The target is the bacterial translation repressor RelE.

Target sequence: MIVIWTPEAEQDRADIWDYIAADNPGAAVRMDKLFSDAAAGLAAHPKMGRAGKIAGTCELIPHQSYRLVYEIDRETVWVLTLVHTARQWP

Starting nanobody sequence: EVQLVESGGGLVQPGRSLTLSCAASGFDVGFAFMGWYRQAPGKQRELVAAIVNEQTEYADSVKGRFTISRDNAKNSIYLQMNSLRPEDTALYYCARYEDVYGQPSPVWGQGTQVTVSS

Here is the predicted structure of the unmutated complex.
Amino acid sequence: MIVIWTPEAEQDRADIWDYIAADNPGAAVRMDKLFSDAAAGLAAHPKMGRAGKIAGTCELIPHQSYRLVYEIDRETVWVLTLVHTARQWP
Amino acid sequence: EVQLVESGGGLVQPGRSLTLSCAASGFDVGFAFMGWYRQAPGKQRELVAAIVNEQTEYADSVKGRFTISRDNAKNSIYLQMNSLRPEDTALYYCARYEDVYGQPSPVWGQGTQVTVSS
Repeated sequence: MIVIWTPEAEQDRADIWDYIAADNPGAAVRMDKLFSDAAAGLAAHPKMGRAGKIAGTCELIPHQSYRLVYEIDRETVWVLTLVHTARQWP
Repeated sequence: EVQLVESGGGLVQPGRSLTLSCAASGFDVGFAFMGWYRQAPGKQRELVAAIVNEQTEYADSVKGRFTISRDNAKNSIYLQMNSLRPEDTALYYCARYEDVYGQPSPVWGQGTQVTVSS
């Protein structure tokens, strides 16, 4: 019941921050908090997400613009990537 | 200050319906990870339903009978409880999850009592 962000997911989170903050630093703060709160909720509710596009993964959509891809491995939720919903992914 | 205020509980007969409300202040429910929990006497608090954005999760014991929903204009979440059973008798809590220094930290309301009895 712990959440770990992979280095790739942390980089995605930083990239989203930089993109939003270029126009609206306050919005960047609010979105980043939304991501961290969503991950905290997954620690309590790992089954909240739907089956992901990649087998063995799950997807949470905490905001209409972003998809949080994760997997469950015993007592750990691994956040694998954070992807804009309009982007083709994988 | 974050506050959650539950309402809508009461005494009802088996098979009837109730709608619980949770009014939030201090944050926007539209982007929050929130849920309904319940605790019966002598039992541990258990999940009933949770919501974030458009995604929901339900306990197996309430699937098909209970529905969680959100009204952003009223900054509130709701629990529609249909086909109530005596085993649904409990104190029902609203909760919001927040990340505090990398640790999940739920905020709880004071609860609203639901009693299902003849």

All structures here are computed, so every effect on binding is a prediction, not a measurement.

What does I51W+T56M do to the binder, given that both CDR2 residues only graze target M48?

Result: Predicted affinity decreases sharply, and the starting sequence remains the working design. The variant has no reliable pose, so contacts cannot explain the loss.

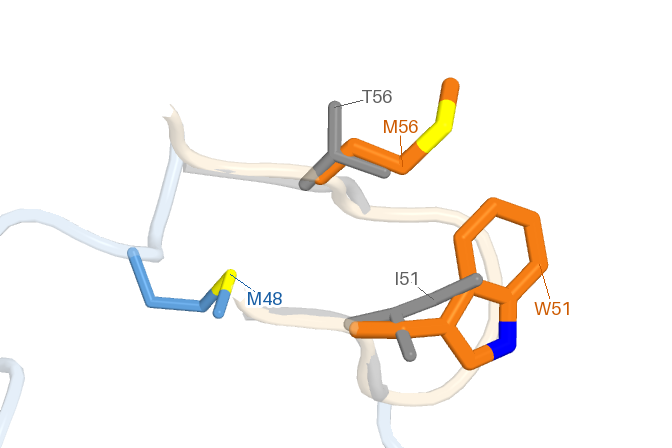
I51W+T56M is overlaid on the earlier pose near target M48, with old side chains gray, new ones orange and target residues blue. The close-ups each come from a single predicted structure, whose polar contacts are dashed; the discussion ignores those that don't recur across predictions.

In CDR1, F33 rests against target A38, G41, H45 and M48. In CDR3, Y97 meets target G41 and A44 and hydrogen-bonds to H45. How does F33K+Y97R fare?

Result: The pair is predicted to impair binding severely, and no dependable complex emerges. Two positive charges may suit this largely nonpolar patch poorly.

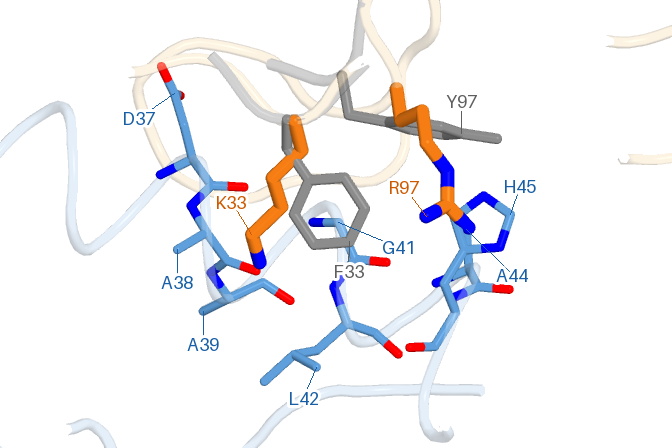
F33K+Y97R is overlaid on the earlier pose near target A38, G41, A44 and H45.

Binder I51 brushes target M48, while R96 in CDR3 forms a salt bridge with target D37. What follows from I51W+R96H?

Result: Predicted affinity decreases. W51 still brushes M48, but the shorter, mostly neutral H96 scarcely reaches D37, and binder Y97 loses its hydrogen bond to target H45. The missing salt bridge is a plausible cause, though W51 may contribute.

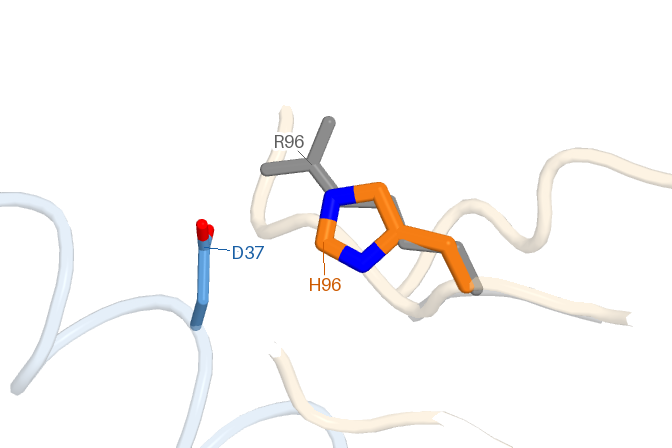
R96H is shown beside target D37.

N53 in CDR2 hydrogen-bonds to the backbone of target I61 and touches P62 and H63. D99 in CDR3 makes backbone hydrogen bonds to target K33 and D37 and touches S36. What about N53F+D99R?

Result: A large decrease in affinity is predicted, with no trustworthy pose. Phenylalanine cannot make asparagine's side-chain hydrogen bond, and arginine reverses a charge near target K33. Either could matter.

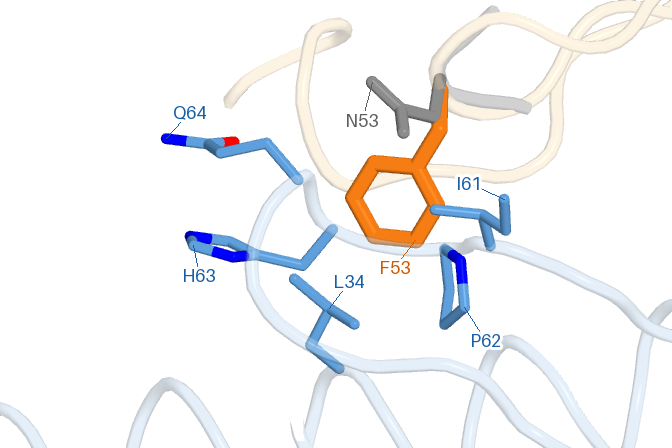
N53F is overlaid on the earlier pose near target I61, P62 and H63.

E57 in CDR2 lies against target M48, and binder D99 against target K33, S36 and D37. How does E57D+D99P compare?

Result: This variant is predicted to impair binding. D57 keeps its M48 contact, while P99 meets target S36, D37 and A40 without the backbone hydrogen bonds. Proline, rigid and lacking an amide hydrogen, probably fits this loop poorly.

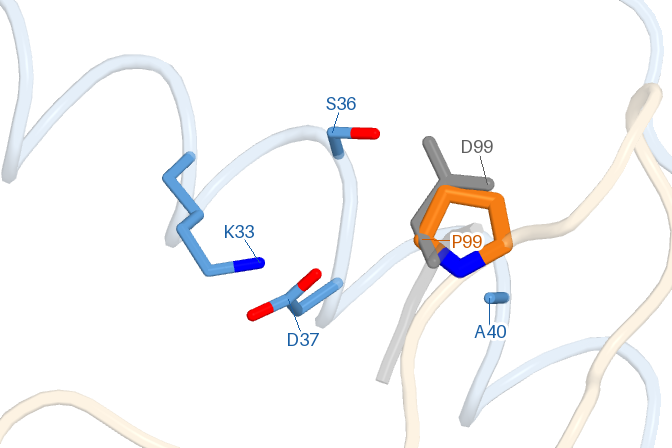
D99P is shown with target K33, S36, D37 and A40.

In CDR1, F31 contacts target L34 and H63, and F33 covers target A38, G41, H45 and M48. What happens with F31L+F33H?

Result: Predicted affinity decreases steeply, and the binder cannot be placed reliably. A smaller side chain and a more polar ring may cover these surfaces less well.

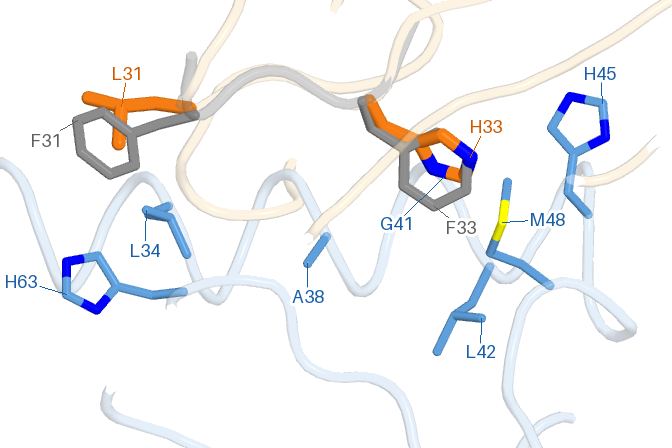
F31L+F33H is overlaid on the earlier pose near target L34, A38, H45, M48 and H63.

A50 in CDR2 lightly touches target H45 and M48, while binder N53 bonds to the backbone of target I61. What is the effect of A50H+N53M?

Result: The edits are predicted to impair binding greatly, leaving the pose uncertain. Histidine may crowd a small space, and methionine lacks asparagine's hydrogen-bonding amide.

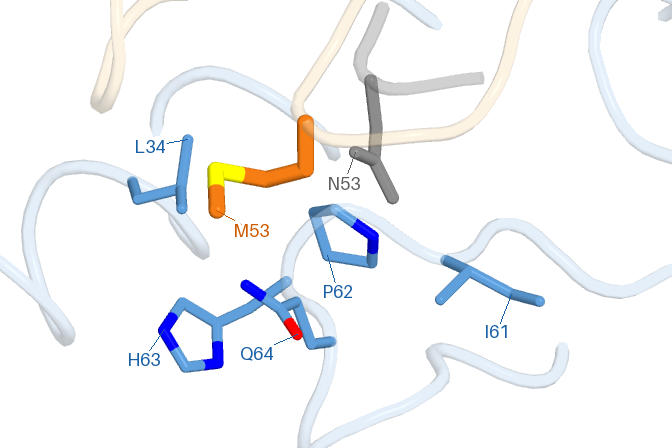
N53M is shown with target I61, P62 and H63.

V52 in CDR2 sits against target M48, L60 and P62, and binder Y97 against target G41, A44 and H45. Where does V52L+Y97D lead?

Result: Predicted affinity increases, and this variant becomes the working design. L52 contacts L60 and P62, D97 keeps the G41 contact and the hydrogen bond to H45, and binder D99 now reaches target A40. Leucine may fill the hydrophobic patch better, or aspartate may be a better partner for histidine, but their contributions cannot be separated.

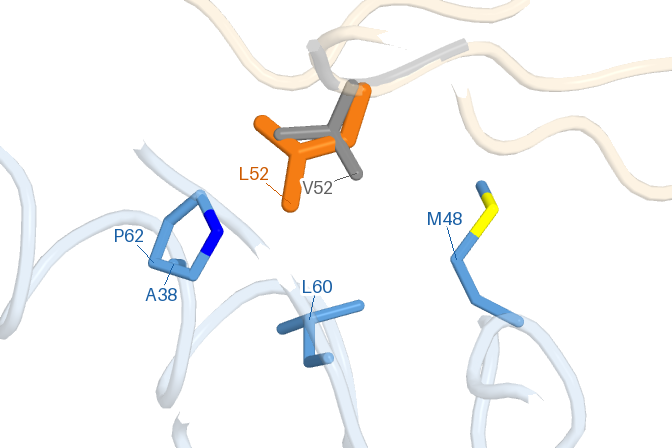
V52L is shown with target A38, M48, L60 and P62.

Binder E57 now rests on target H45 and M48, while E98 in CDR3 skims target D37 and A40. What does E57D+E98L do?

Result: Predicted affinity decreases markedly. D57 contacts target K47 and M48, and L98 lies against D37. Binder R96 loses its salt bridge, and framework Y37 its hydrogen bond to target H45. Leucine beside D37 may disturb the polar network.

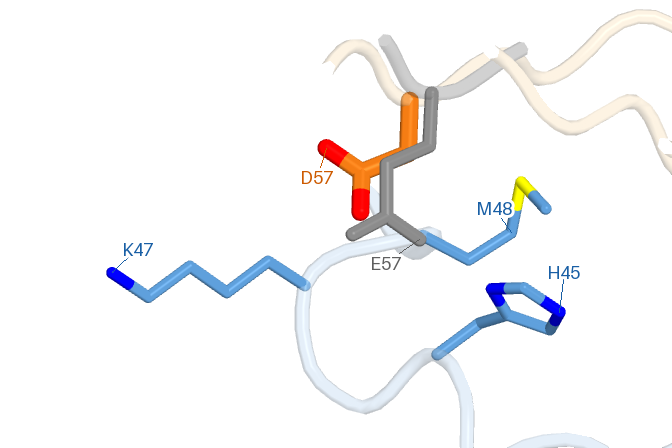
E57D is shown with target H45, K47 and M48.

Binder E57 touches target H45 and M48, and binder D97 touches target G41 and hydrogen-bonds to H45. How does E57T+D97H turn out?

Result: Binding is predicted to be badly impaired, and no credible pose is found. Removing both acidic groups around target H45 may weaken electrostatic attraction.

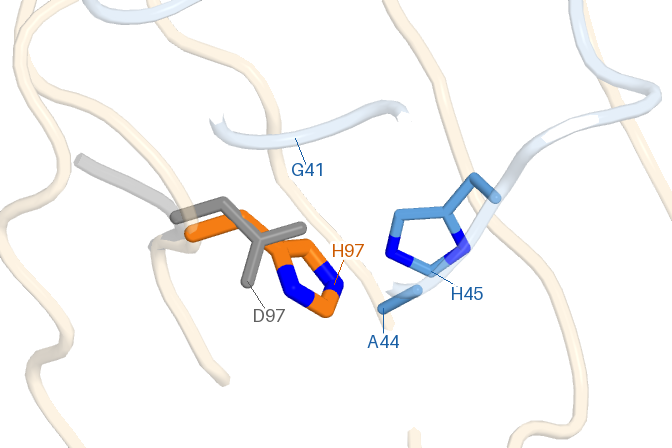
D97H is overlaid on the earlier pose near target G41, A44 and H45.

Binder N53 bonds to target I61 and touches P62, while binder D99 engages target K33, S36, D37 and A40. What comes of N53I+D99H?

Result: There is a large decrease in predicted affinity, with no settled pose. Isoleucine cannot replace the side-chain hydrogen bond, and histidine may fit the target helix less well than aspartate.

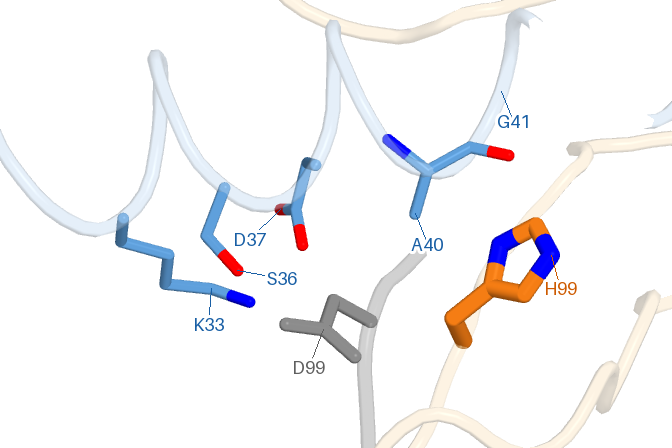
D99H is shown with target K33, S36, D37 and A40.

Binder L52 lies on target L60 and P62, and binder D97 on target G41 and H45. How does L52Y+D97K perform?

Result: The pair is predicted to impair binding strongly. Y52 adds contact with target M48, but K97 meets target A44 and makes no bond to H45. Binder Y37 also loses its hydrogen bond, and R96 its salt bridge. The added bulk or reversed charge may shift the interface.

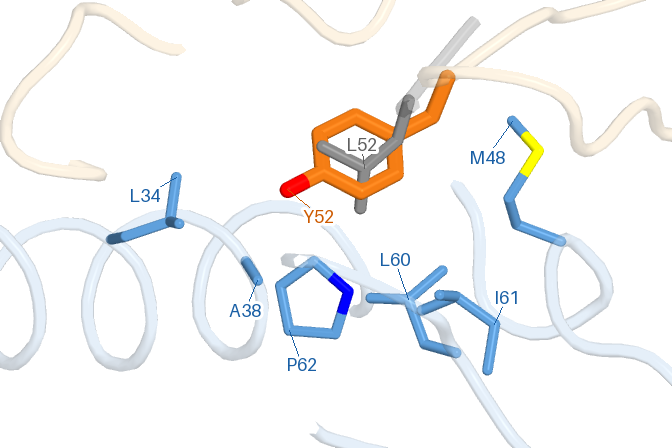
L52Y is shown with target M48, L60 and P62.

Binder F33 covers the patch around target G41, and binder R96 pairs with target D37. What would F33H+R96W do?

Result: Predicted affinity decreases greatly, and the binder's placement is uncertain. Tryptophan cannot form the salt bridge, and histidine probably offers poorer nonpolar packing.

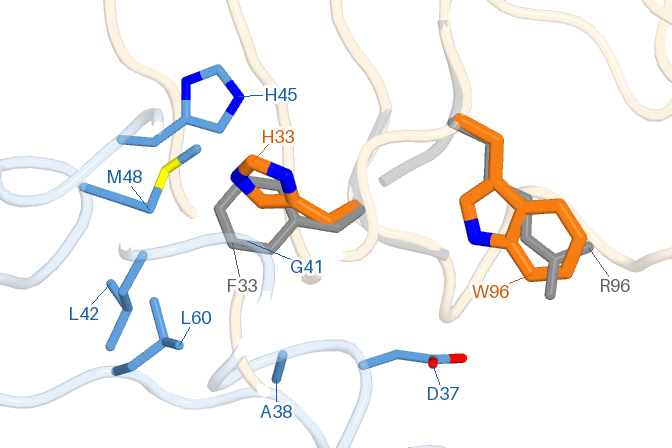
F33H+R96W is overlaid on the earlier pose near target D37, A38, G41, H45 and M48.

Binder T56 grazes target M48, while binder D99 makes backbone hydrogen bonds to target K33 and D37. What is the outcome of T56L+D99R?

Result: These edits are predicted to impair binding severely. L56 still only grazes M48, whereas R99 retains just a contact with target A40, and binder R96 loses its salt bridge. A long, positive side chain at 99 likely unsettles CDR3, although this edit is not isolated.

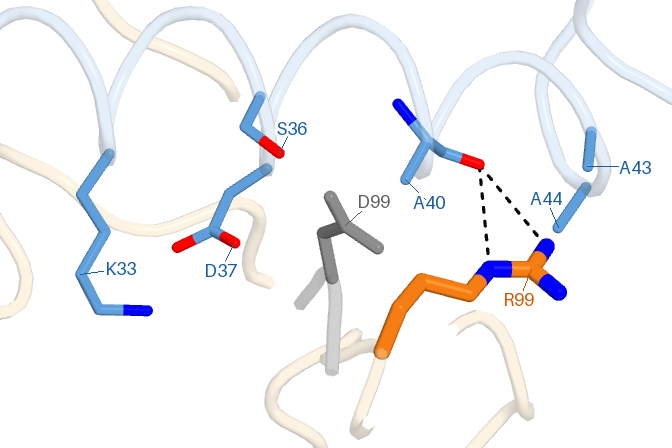
D99R is shown with target K33, S36, D37 and A40.

With binder F33 against target A38, G41, H45 and M48, and binder T56 just reaching M48, how does F33Y+T56F fare?

Result: Predicted affinity decreases sharply, and no reliable pose remains. Even an added hydroxyl might crowd position 33, but the bulky F56 could equally be responsible.

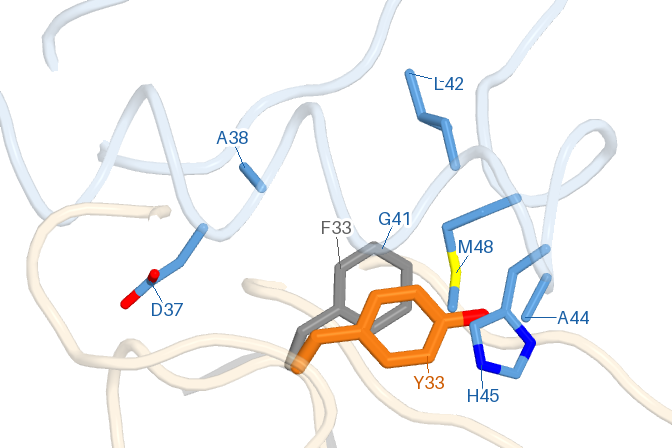
F33Y is overlaid on the earlier pose near target A38, G41, H45 and M48.

Binder E57 contacts target H45 and M48, while P106 in CDR3 has no lasting contact with the target. What does E57D+P106I bring?

Result: The pair is predicted to improve binding, and both edits join the working design. D57 touches M48 and I106 makes no consistent contact, so the contacts do not explain the gain. Since E57D also appears in two poorer variants, its partner edit seems to matter, and replacing proline may let CDR3 settle differently.

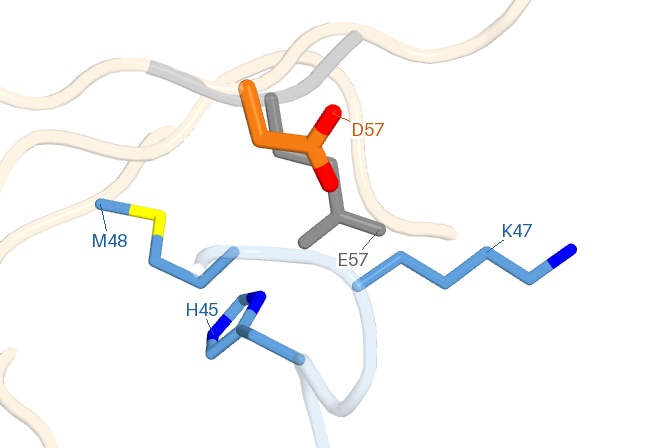
E57D is shown beside target H45, K47 and M48.

The best design overall carries V52L+E57D+Y97D+P106I, with a confidently modeled interface and far higher predicted affinity than the start.

Final sequence: EVQLVESGGGLVQPGRSLTLSCAASGFDVGFAFMGWYRQAPGKQRELVAAILNEQTDYADSVKGRFTISRDNAKNSIYLQMNSLRPEDTALYYCARDEDVYGQPSIVWGQGTQVTVSS

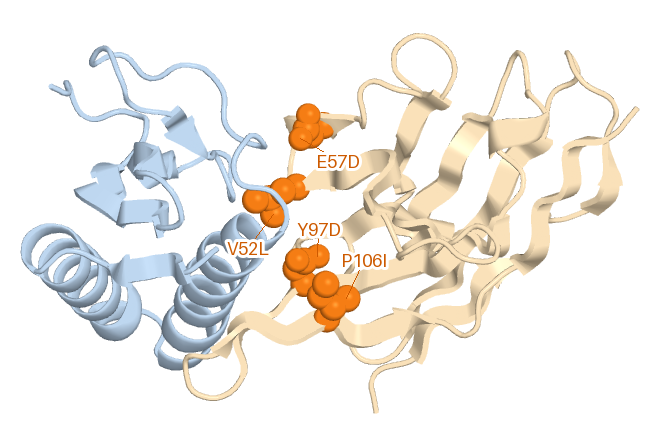
The final complex shows the target in pale blue, the binder in pale orange and the side chains that differ from the start as orange spheres.

The predictions favor a binder that combines nonpolar packing with well-placed polar groups. Phenylalanine suits binder position 31, against target L34 and H63, and position 33, over target A38, G41, H45 and M48. A medium-sized aliphatic residue at 52 fits target A38, L60 and P62. The amides of binder N53 and Q55 hydrogen-bond to the target backbone, both at I61 and Q55 also at E59.

Along the target helix, the favored arrangement has binder R96 paired with target D37, and binder D99 hydrogen-bonded to target K33, S36 and D37. Target H45 forms hydrogen bonds with binder Y37 and D97 and is flanked by binder L47 and A50, while binder D57 rests on target M48.

The predictions argue against positive charge at binder positions 33, 97 or 99, proline at 99, and giving up N53 or R96. Larger residues at 50, 51 and 56 and leucine at 98 also appear only in poorer variants. Because all edits come in pairs, each preference for a single position remains an inference.